# Reshaping a two-helix minibinder against a YfiR family protein

The target is a YfiR family protein from bacteria.

Target sequence: MAEYEVKAVYLLNLGKFTQWPQTAFTEPEQELVLGLFGEDVFGEALELITAKKIQGRRLIIKKLGKGGDPRGCHILFISASEKRRLKQILSLLADQPVLTVSDMSGFAEEGGMIGLKEMDNKINIIINVMAAKEAGLILRSQLLNISTIINKDNPLTR

Starting binder: SIKERLLKSLIKYAIKKGKEFIEDIEKFIEKIENKDGDSEEAIKKLIQYIKQYVLMMIMVLEFILEELQQ

Predicted complex (target, then binder):
């Protein structure tokens, strides 16, 4: 069906809801880079969003595979195929203002920023706000208001 | 074209989700009317579901509109 076509539209809009620090760009019209790390689950679906604009910047796609360098991306989709390496990948990005997104189970709970989890016939947006804040990213309140928010320290403890 | 095929796929997805949304709302209403569990909690969950559905539809419909205005 249209699972990854819709998730591509989600990625575009997540970019529109995100504000990067000025240090993420070295030139006024620098392109905004969406990296795909791991198995390419999108295939042709990303053709929908290639060359669209986010905040005046043209979006370009970088397919990194399992061995590419995710630094230099502004949005990084991390495939579920990389579940075992998630901590290592996030460690490489610790000093980078990169919006991390995945549809893998437990992504936000494990230190990723935005999880896209299908539950009950809809895509749930799960956000680790502290992870985004530590990377210097500002997420618009419209996005936060409709998302499930995770506390980095103990999101599941009451 | 590839773009036309993908747009049709998004439209079919939106229609399918709209039908599922209606069915899901009926289930929430039945639980509230039958007083199954905490009514306040059920209403909060319903509101959150509506918000998530509306956001998804807006994102998909705005995308489709932009493509048709090319």
């Amino acid at each position: 069906m249209a699972e990854y076509e819709v998730k591509a539209v989600y990625l575009l809009n997540l970019g529109k809801f995100t504000q990067w620090p000025q240090t993420a760009f070295t030139e006024p019209e620098q392109e905004l880079v969406l990296g795909l790390f791991g198995e390419d689950v999108f295939g042709e679906a990303l053709e929908l969003i290639t060359a669209k604009k986010i905040q005046g910047r043209r979006l370009i796609i970088k397919k990194l595979g399992k061995g590419g360098d995710p630094r230099g991306c502004h949005i990084l989709f991390i495939s579920a195929s990389e579940k075992r390496r998630l901590k290592q990948i996030l460690s490489l990005l610790a000093d980078q203002p990169v919006l991390t997104v995945s549809d893998m189970s437990g992504f936000a709970e494990e230190g990723g920023m935005i999880g896209l989890k299908e539950m009950d016939n809809k895509i749930n947006i799960i956000i680790n706000v502290m992870a985004a804040k530590e990377a210097g990213l500002i997420l618009r309140s419209q996005l936060l208001n409709i998302s499930t928010i995770i506390n980095k320290d103990n999101p599941l403890t009451r | 074209s590839i773009k036309e095929r993908l747009l049709k796929s998004l439209i079919k997805y939106a229609i399918k989700k709209g039908k599922e949304f209606i069915e899901d709302i009926e289930k929430f209403i039945e639980k509230i009317e039958n007083k199954d569990g905490d009514s306040e909690e059920a209403i909060k969950k319903l509101i959150q579901y509506i918000k998530q559905y509306v956001l998804m539809m807006i994102m998909v419909l705005e995308f489709i509109l932009e493509e048709l205005q090319q």

Every structure here is a computed model, and every verdict on binding is a prediction drawn from how good the modelled interface looks, not a measurement.

## Round 1: F63H

The first swap was F63H, on the binder's second helix. F63 lay against V9, L12 and L48 on the target's helices and K52 in a nearby loop. Histidine is smaller and more polar, but still an aromatic ring.

The swap was expected to make little difference, so F63 stayed. H63 kept V9 and L48, lost L12 and K52, and gained a side-chain H-bond to the backbone of L48. That bond may have made up for the lost greasy contact.

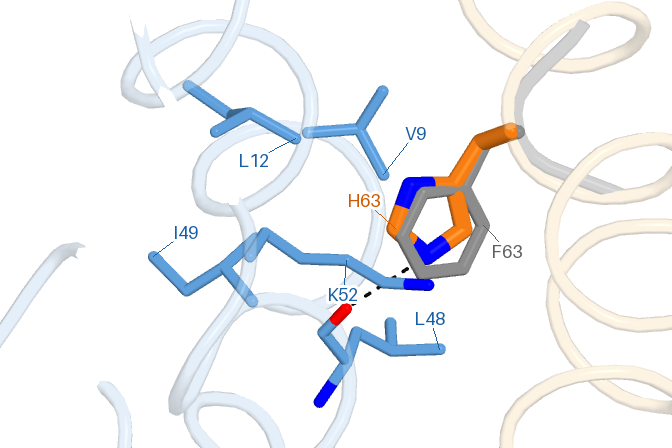
Close-up of F63H, with the old side chain in gray, the new one in orange and target residues V9, L12, L48, I49 and K52 in blue. Each close-up shows one of several predicted models, with close polar atoms joined by dashes; the description keeps to bonds found in a majority of the models.

## Round 2: Y49D

Next came Y49D, also on the second helix. Y49 rested on the target's K122, a strand residue, with the acidic D120 close by in a loop.

Predicted binding was about level, and Y49 was kept. D49 still touched K122, but it also sat near D120, which carries the same negative charge. Attraction to one and repulsion from the other may roughly cancel. Elsewhere, K17 lost its H-bond to the backbone of N121, while L7, Y13 and M56 each gained a contact.

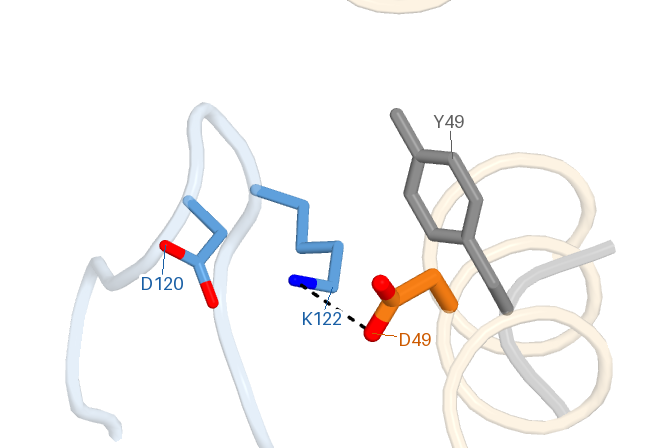
Close-up of Y49D, with target residues D120 and K122.

## Round 3: M56Y

M56, in the middle of the second helix, packed against the target's Y10. The swap was M56Y, trading a flexible greasy chain for a larger ring with a hydroxyl.

No real change was predicted, and M56 remained. Y56 held on to Y10, reached I125 and I146 as well, and formed an H-bond to the backbone of I125. Those extra contacts would suggest a gain, so they don't explain the flat result.

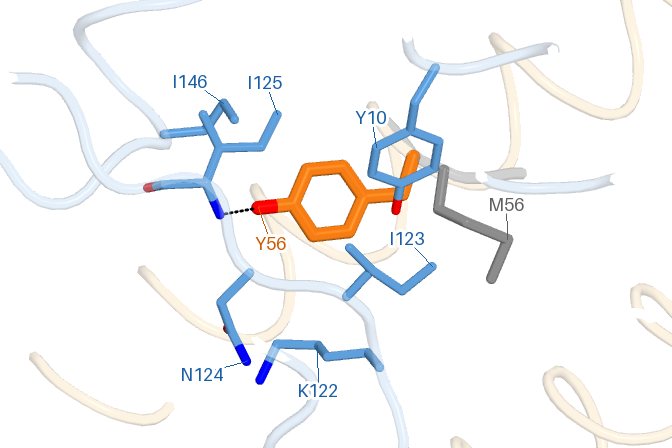
Close-up of M56Y, with target residues Y10, K122, I123, N124, I125 and I146.

## Round 4: F63E

This round returned to F63 and its neighbours V9, L12, L48 and K52, now with F63E. Glutamate offers a negative charge to K52 but little to the three greasy residues.

The result was a poorer predicted binder, and F63 stayed. E63 did form a salt bridge with K52, but of the greasy contacts only V9 survived. The likely reason is that one charge pair could not repay the lost hydrophobic packing.

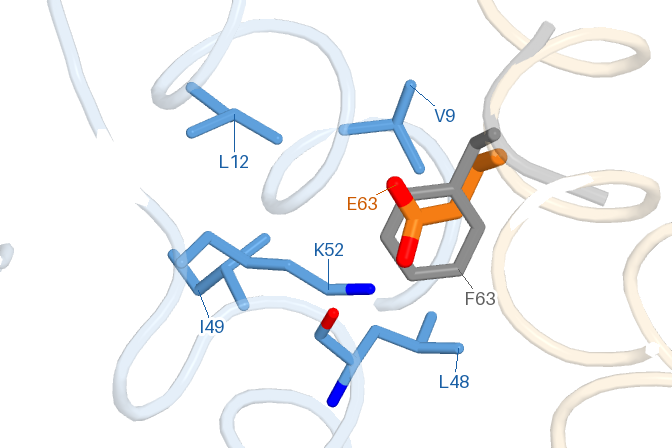
Close-up of F63E, with target residues V9, L12, L48, I49 and K52.

## Round 5: E20I

E20 sits on the binder's first helix, where it touched N121, a polar loop residue of the target. The swap was E20I, which put a greasy side chain in place of a charged one.

It was expected to hurt badly, and E20 was retained. The model could not settle on a trustworthy placement for the variant, so there are no new contacts to read. One plausible reason is that isoleucine has little to offer polar surroundings.

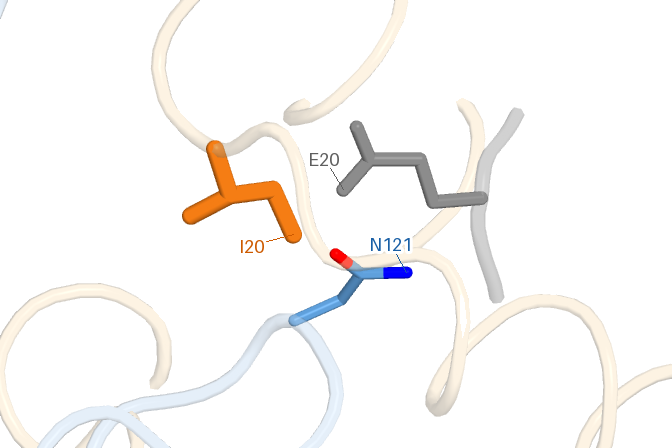
Close-up of E20I laid onto the earlier design's pose, with target residue N121.

## Round 6: R5Y

Near the start of the first helix, R5 formed a salt bridge with the target's E44. The swap was R5Y, which removes the positive charge and adds an aromatic ring.

Predicted binding got worse, and R5 was kept. Y5 found no lasting contact with the target. Losing the charge pair with E44 is the probable cause.

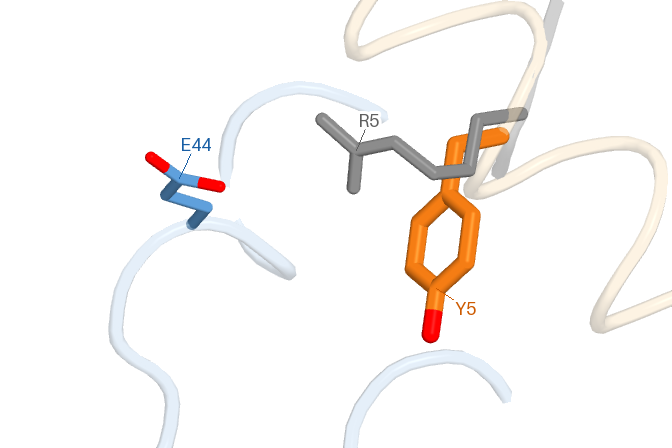
Close-up of R5Y, with target residue E44.

## Round 7: L6F

L6, next door on the first helix, packed against E5 and L48 of the target. The swap was L6F, one greasy side chain for a bulkier one.

This was expected to be neither a help nor a harm, and L6 stayed. F6 touched the same two residues. L10 lost its contact with L48, while D24 gained a salt bridge with K122. Similar greasy character at position 6 probably explains the small effect.

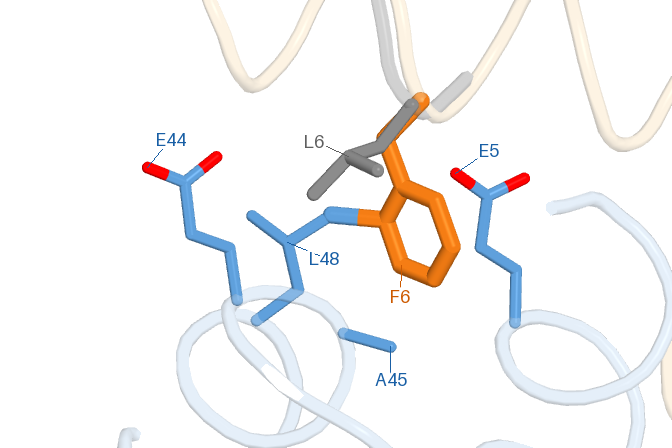
Close-up of L6F, with target residues E5, E44, A45 and L48.

## Round 8: K17H

K17, on the first helix, used its side chain to H-bond to the backbone of the target's N121. The swap was K17H, giving a shorter, ring-shaped side chain that can also form H-bonds.

The variant was a poorer predicted binder, and K17 was kept. Yet H17 preserved the H-bond and even packed against N121. The contacts leave this drop unexplained.

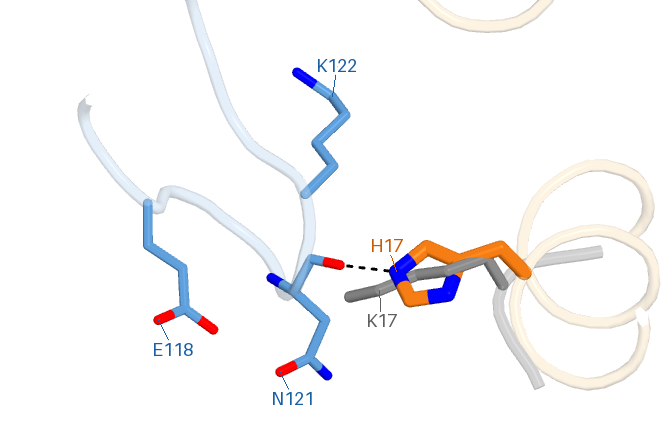
Close-up of K17H, with target residues E118, N121 and K122.

## Round 9: D24E, K51R and V60A

Three swaps came together: D24E on the first helix, and K51R and V60A on the second. K51 packed on I146, while D24 and V60 only grazed N121 and V9.

The trio was expected to hurt, and none of it was carried forward. E24 and A60 had no steady contact with the target, and R51 merely brushed I146. Slightly weaker packing in several places may be to blame, but the swaps cannot be separated.

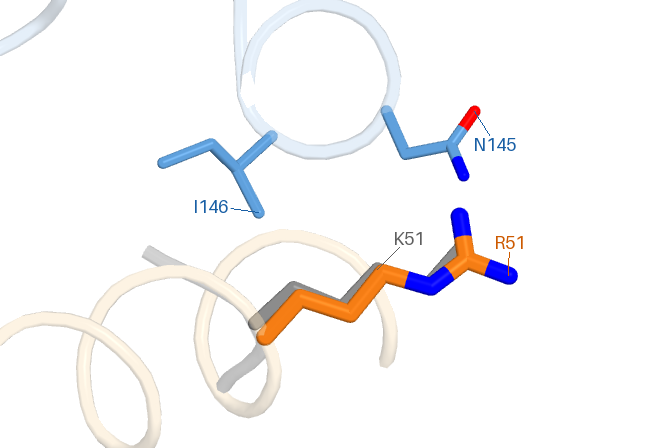
Close-up of K51R, with target residues N145 and I146.

## Round 10: L55W

L55, on the second helix, packed against F17 and I146 of the target. The swap was L55W, from a mid-sized greasy side chain to the largest aromatic one.

It was a better predicted binder, and W55 joined the best design so far. W55 touched Y10, N13, F17, I125 and I146, while Q48 lost its H-bond to the backbone of I146. The wider aromatic surface probably suits this largely greasy part of the target.

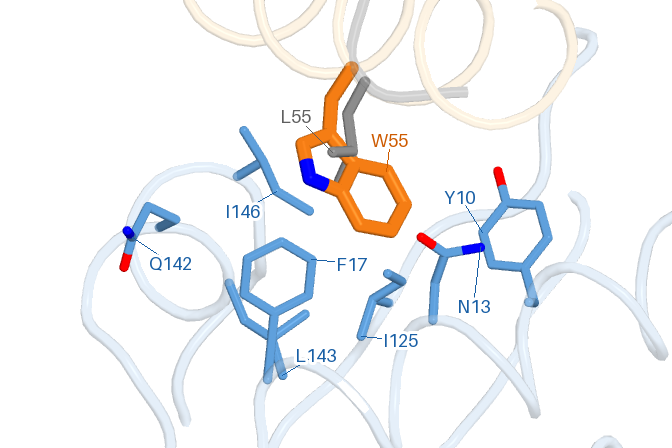
Close-up of L55W, with target residues Y10, N13, F17, I125, Q142, L143 and I146.

## Round 11: Q48F

With W55 in place, Q48 had only light contact with N145, I146 and S147. The swap was Q48F, polar to aromatic, two turns before W55 on the same helix.

This swap was expected to help, and F48 was carried forward alongside W55. F48 packed properly on I146 and S147, though Q52 lost an H-bond to K122. Greasy contact with I146 is the likeliest source of the gain.

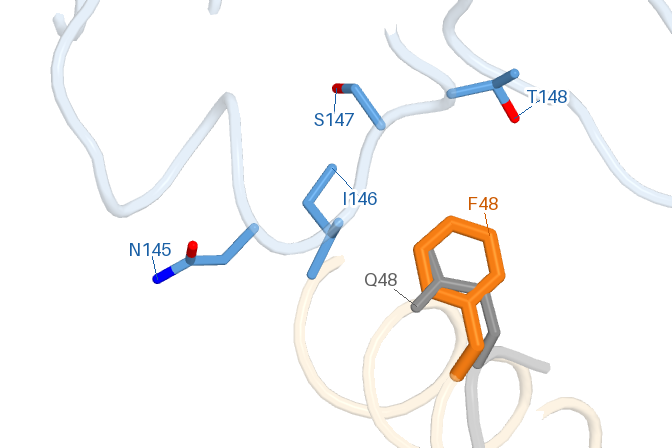
Close-up of Q48F, with target residues N145, I146, S147 and T148.

## Round 12: I2V, S9K and E20I

Three first-helix swaps arrived at once: I2V, S9K and E20I. I2 packed on E47, S9 skimmed M1, A2 and E5, and E20 rested on N121.

Predicted binding fell sharply, and all three were dropped. As in round 5, no dependable placement emerged. E20I is the natural suspect because it was predicted to do serious harm alone, but this round cannot prove it.

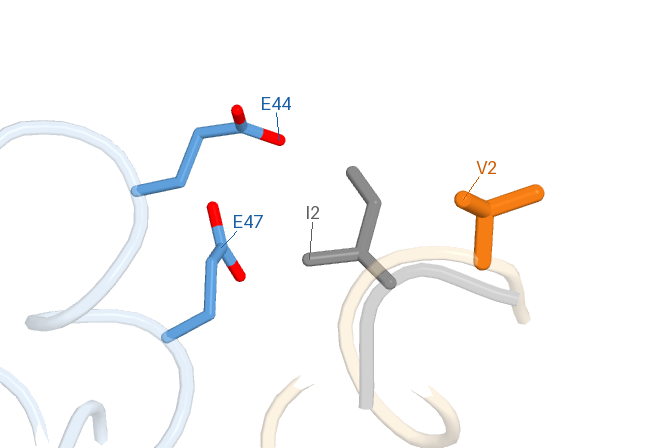
Close-up of I2V laid onto the earlier design's pose, with target residues E44 and E47.

## Round 13: K51V

K51 now had only a glancing contact with I146. The swap was K51V, exchanging a long charged side chain for a short greasy one.

It made a poorer predicted binder, so K51 stayed. V51 still only grazed I146. F48 lost its contact with S147, while K17, D24 and Q52 gained polar links to E118, N121 and K122. With gains outnumbering losses, the contacts do not account for the drop.

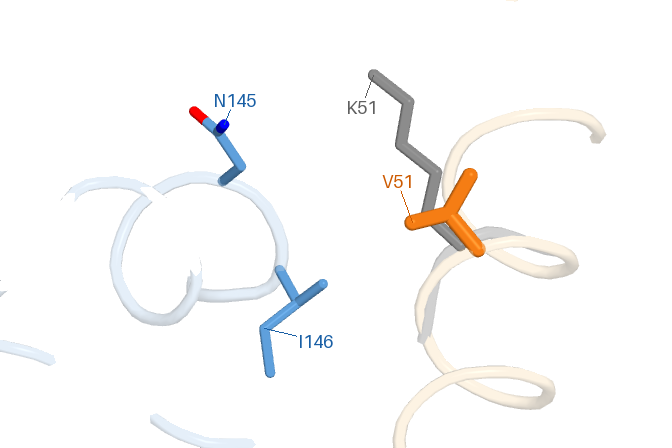
Close-up of K51V, with target residues N145 and I146.

## Round 14: I2V

Here I2V was tried by itself. I2, at the tip of the first helix, packed on E47.

The swap was expected to change almost nothing, and I2 remained. V2 packed on neighbouring E44 instead. The two side chains are both greasy and close in size, which fits the flat prediction.

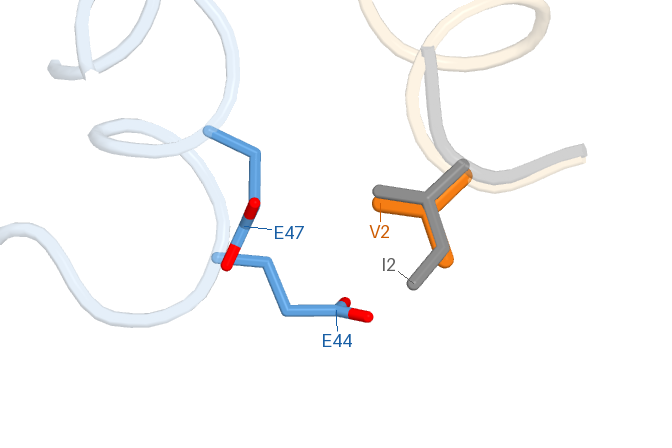
Close-up of I2V, with target residues E44 and E47.

## Round 15: I2L, K17Y and F48Y

This round combined I2L, K17Y and F48Y. I2 packed on E47, K17 contacted N121 and H-bonded to its backbone, and F48 covered I146 and S147.

The combination was a far poorer predicted binder, and all three were rejected. L2 touched E44 and E47, Y17 moved to K122, and Y48 gave up its packing for an H-bond to T148. Lost contacts at 17 and 48 may both matter; nothing here separates them.

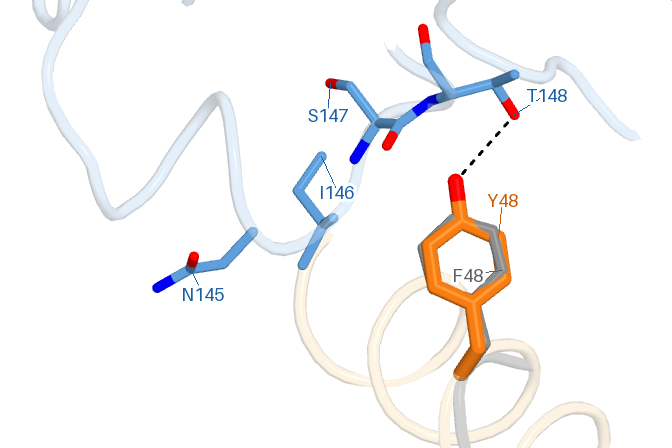
Close-up of F48Y, with target residues N145, I146, S147 and T148.

## Round 16: E66D

E66, late in the second helix, formed a salt bridge with K52. The swap was E66D, the same charge on a shorter side chain.

Predicted binding held steady, and E66 was kept. D66 made the same salt bridge, so retaining the negative charge probably explains the result.

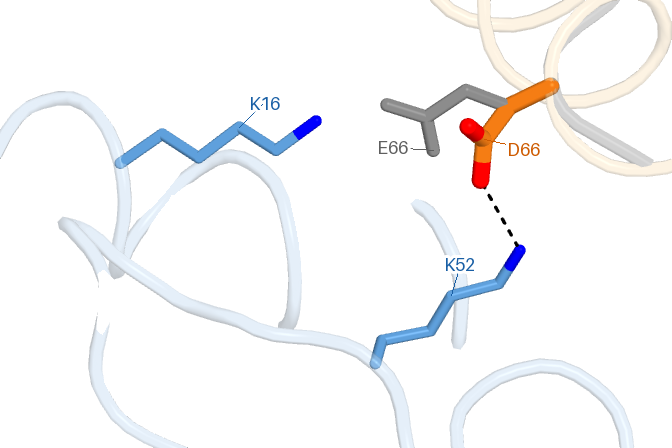
Close-up of E66D, with target residues K16 and K52.

## Round 17: A14I

A14, on the first helix, had no steady contact with the target. The swap was A14I, a small side chain for a larger greasy one.

Little difference was expected, and A14 stayed. I14 did not reach the target either, which fits the lack of effect.

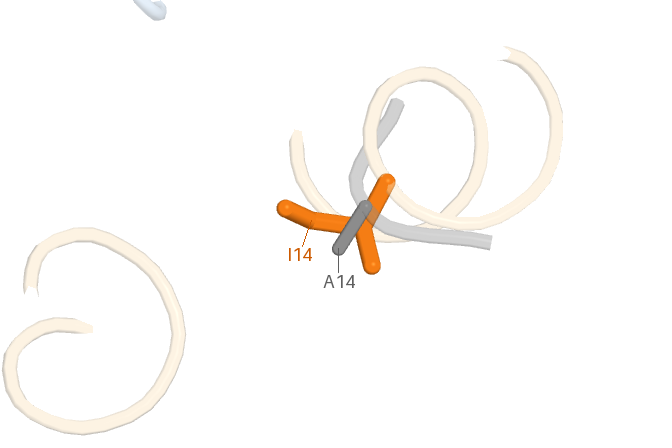
Close-up of A14I, where no target residue is close enough to be drawn.

## Round 18: S9K, K17Q and K45D

Three swaps came together: S9K and K17Q on the first helix, and K45D on the second. S9 skimmed M1, A2 and E5, K17 contacted N121 and H-bonded to its backbone, and K45 touched nothing steadily.

The set was expected to help, and all three joined W55 and F48. K9 formed a salt bridge with E5, Q17 kept the backbone H-bond, and D45 stayed clear of the target. E20 and D24 both gained salt bridges with K122. The new charge pairs are a reasonable explanation, but no single swap can claim the gain.

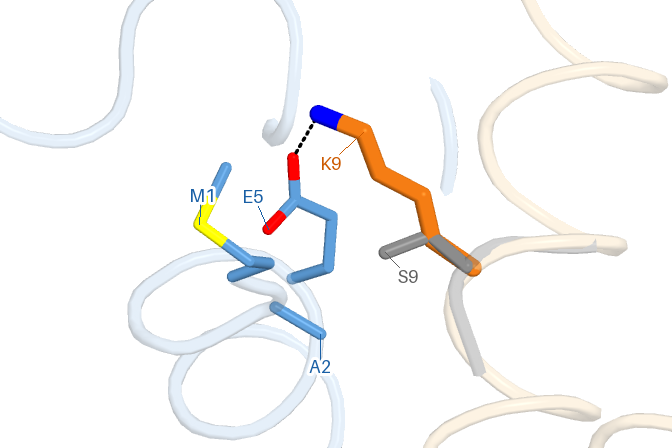
Close-up of S9K, with target residues M1, A2 and E5.

## The best design overall

The round 18 design, carrying S9K, K17Q, K45D, Q48F and L55W, was the best overall, and was expected to bind far better than the starting design.

Final binder: SIKERLLKKLIKYAIKQGKEFIEDIEKFIEKIENKDGDSEEAIKDLIFYIKQYVWMMIMVLEFILEELQQ

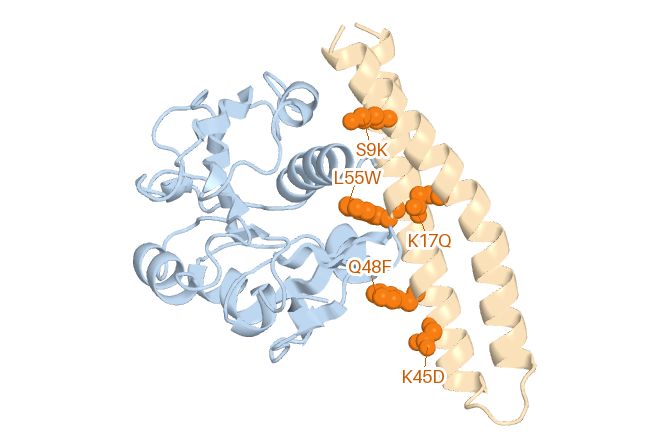
The whole final complex, with the target in pale blue, the binder in pale orange and the side chains that differ from the start as orange spheres.

## What this target wants from a binder

The predictions favor a greasy, partly aromatic face on the second helix. Position 55 gained from tryptophan over leucine, beside the target's Y10, F17, I125 and I146. Position 48 gained from phenylalanine over glutamine, next to I146; tyrosine there was tried only within a poor combination. Position 63, facing V9, L12 and L48, accepted phenylalanine or histidine but not glutamate. Position 56 took methionine or tyrosine equally well.

Around that face, charges should answer the target's own. Arginine at 5 pairs with E44, and losing it was expected to hurt. An acid at 66 pairs with K52, and either length served. Lysine at 9 pairs with E5, though its benefit was never isolated. Position 20 should stay acidic: isoleucine was predicted to be very damaging alone, and glutamate ended up paired with K122.

Some preferences have no clear explanation. Position 17 did well as lysine, and as glutamine within a favorable set, while histidine was predicted to be worse. Lysine at 51 is best left alone, since valine was expected to hurt and arginine appeared only in a poorer trio. Positions 2 and 6 tolerated a change of greasy side chain.

The main things to avoid are a charge in place of greasy packing at 63, a greasy residue at 20, and the assumption that more contacts always mean better predicted binding.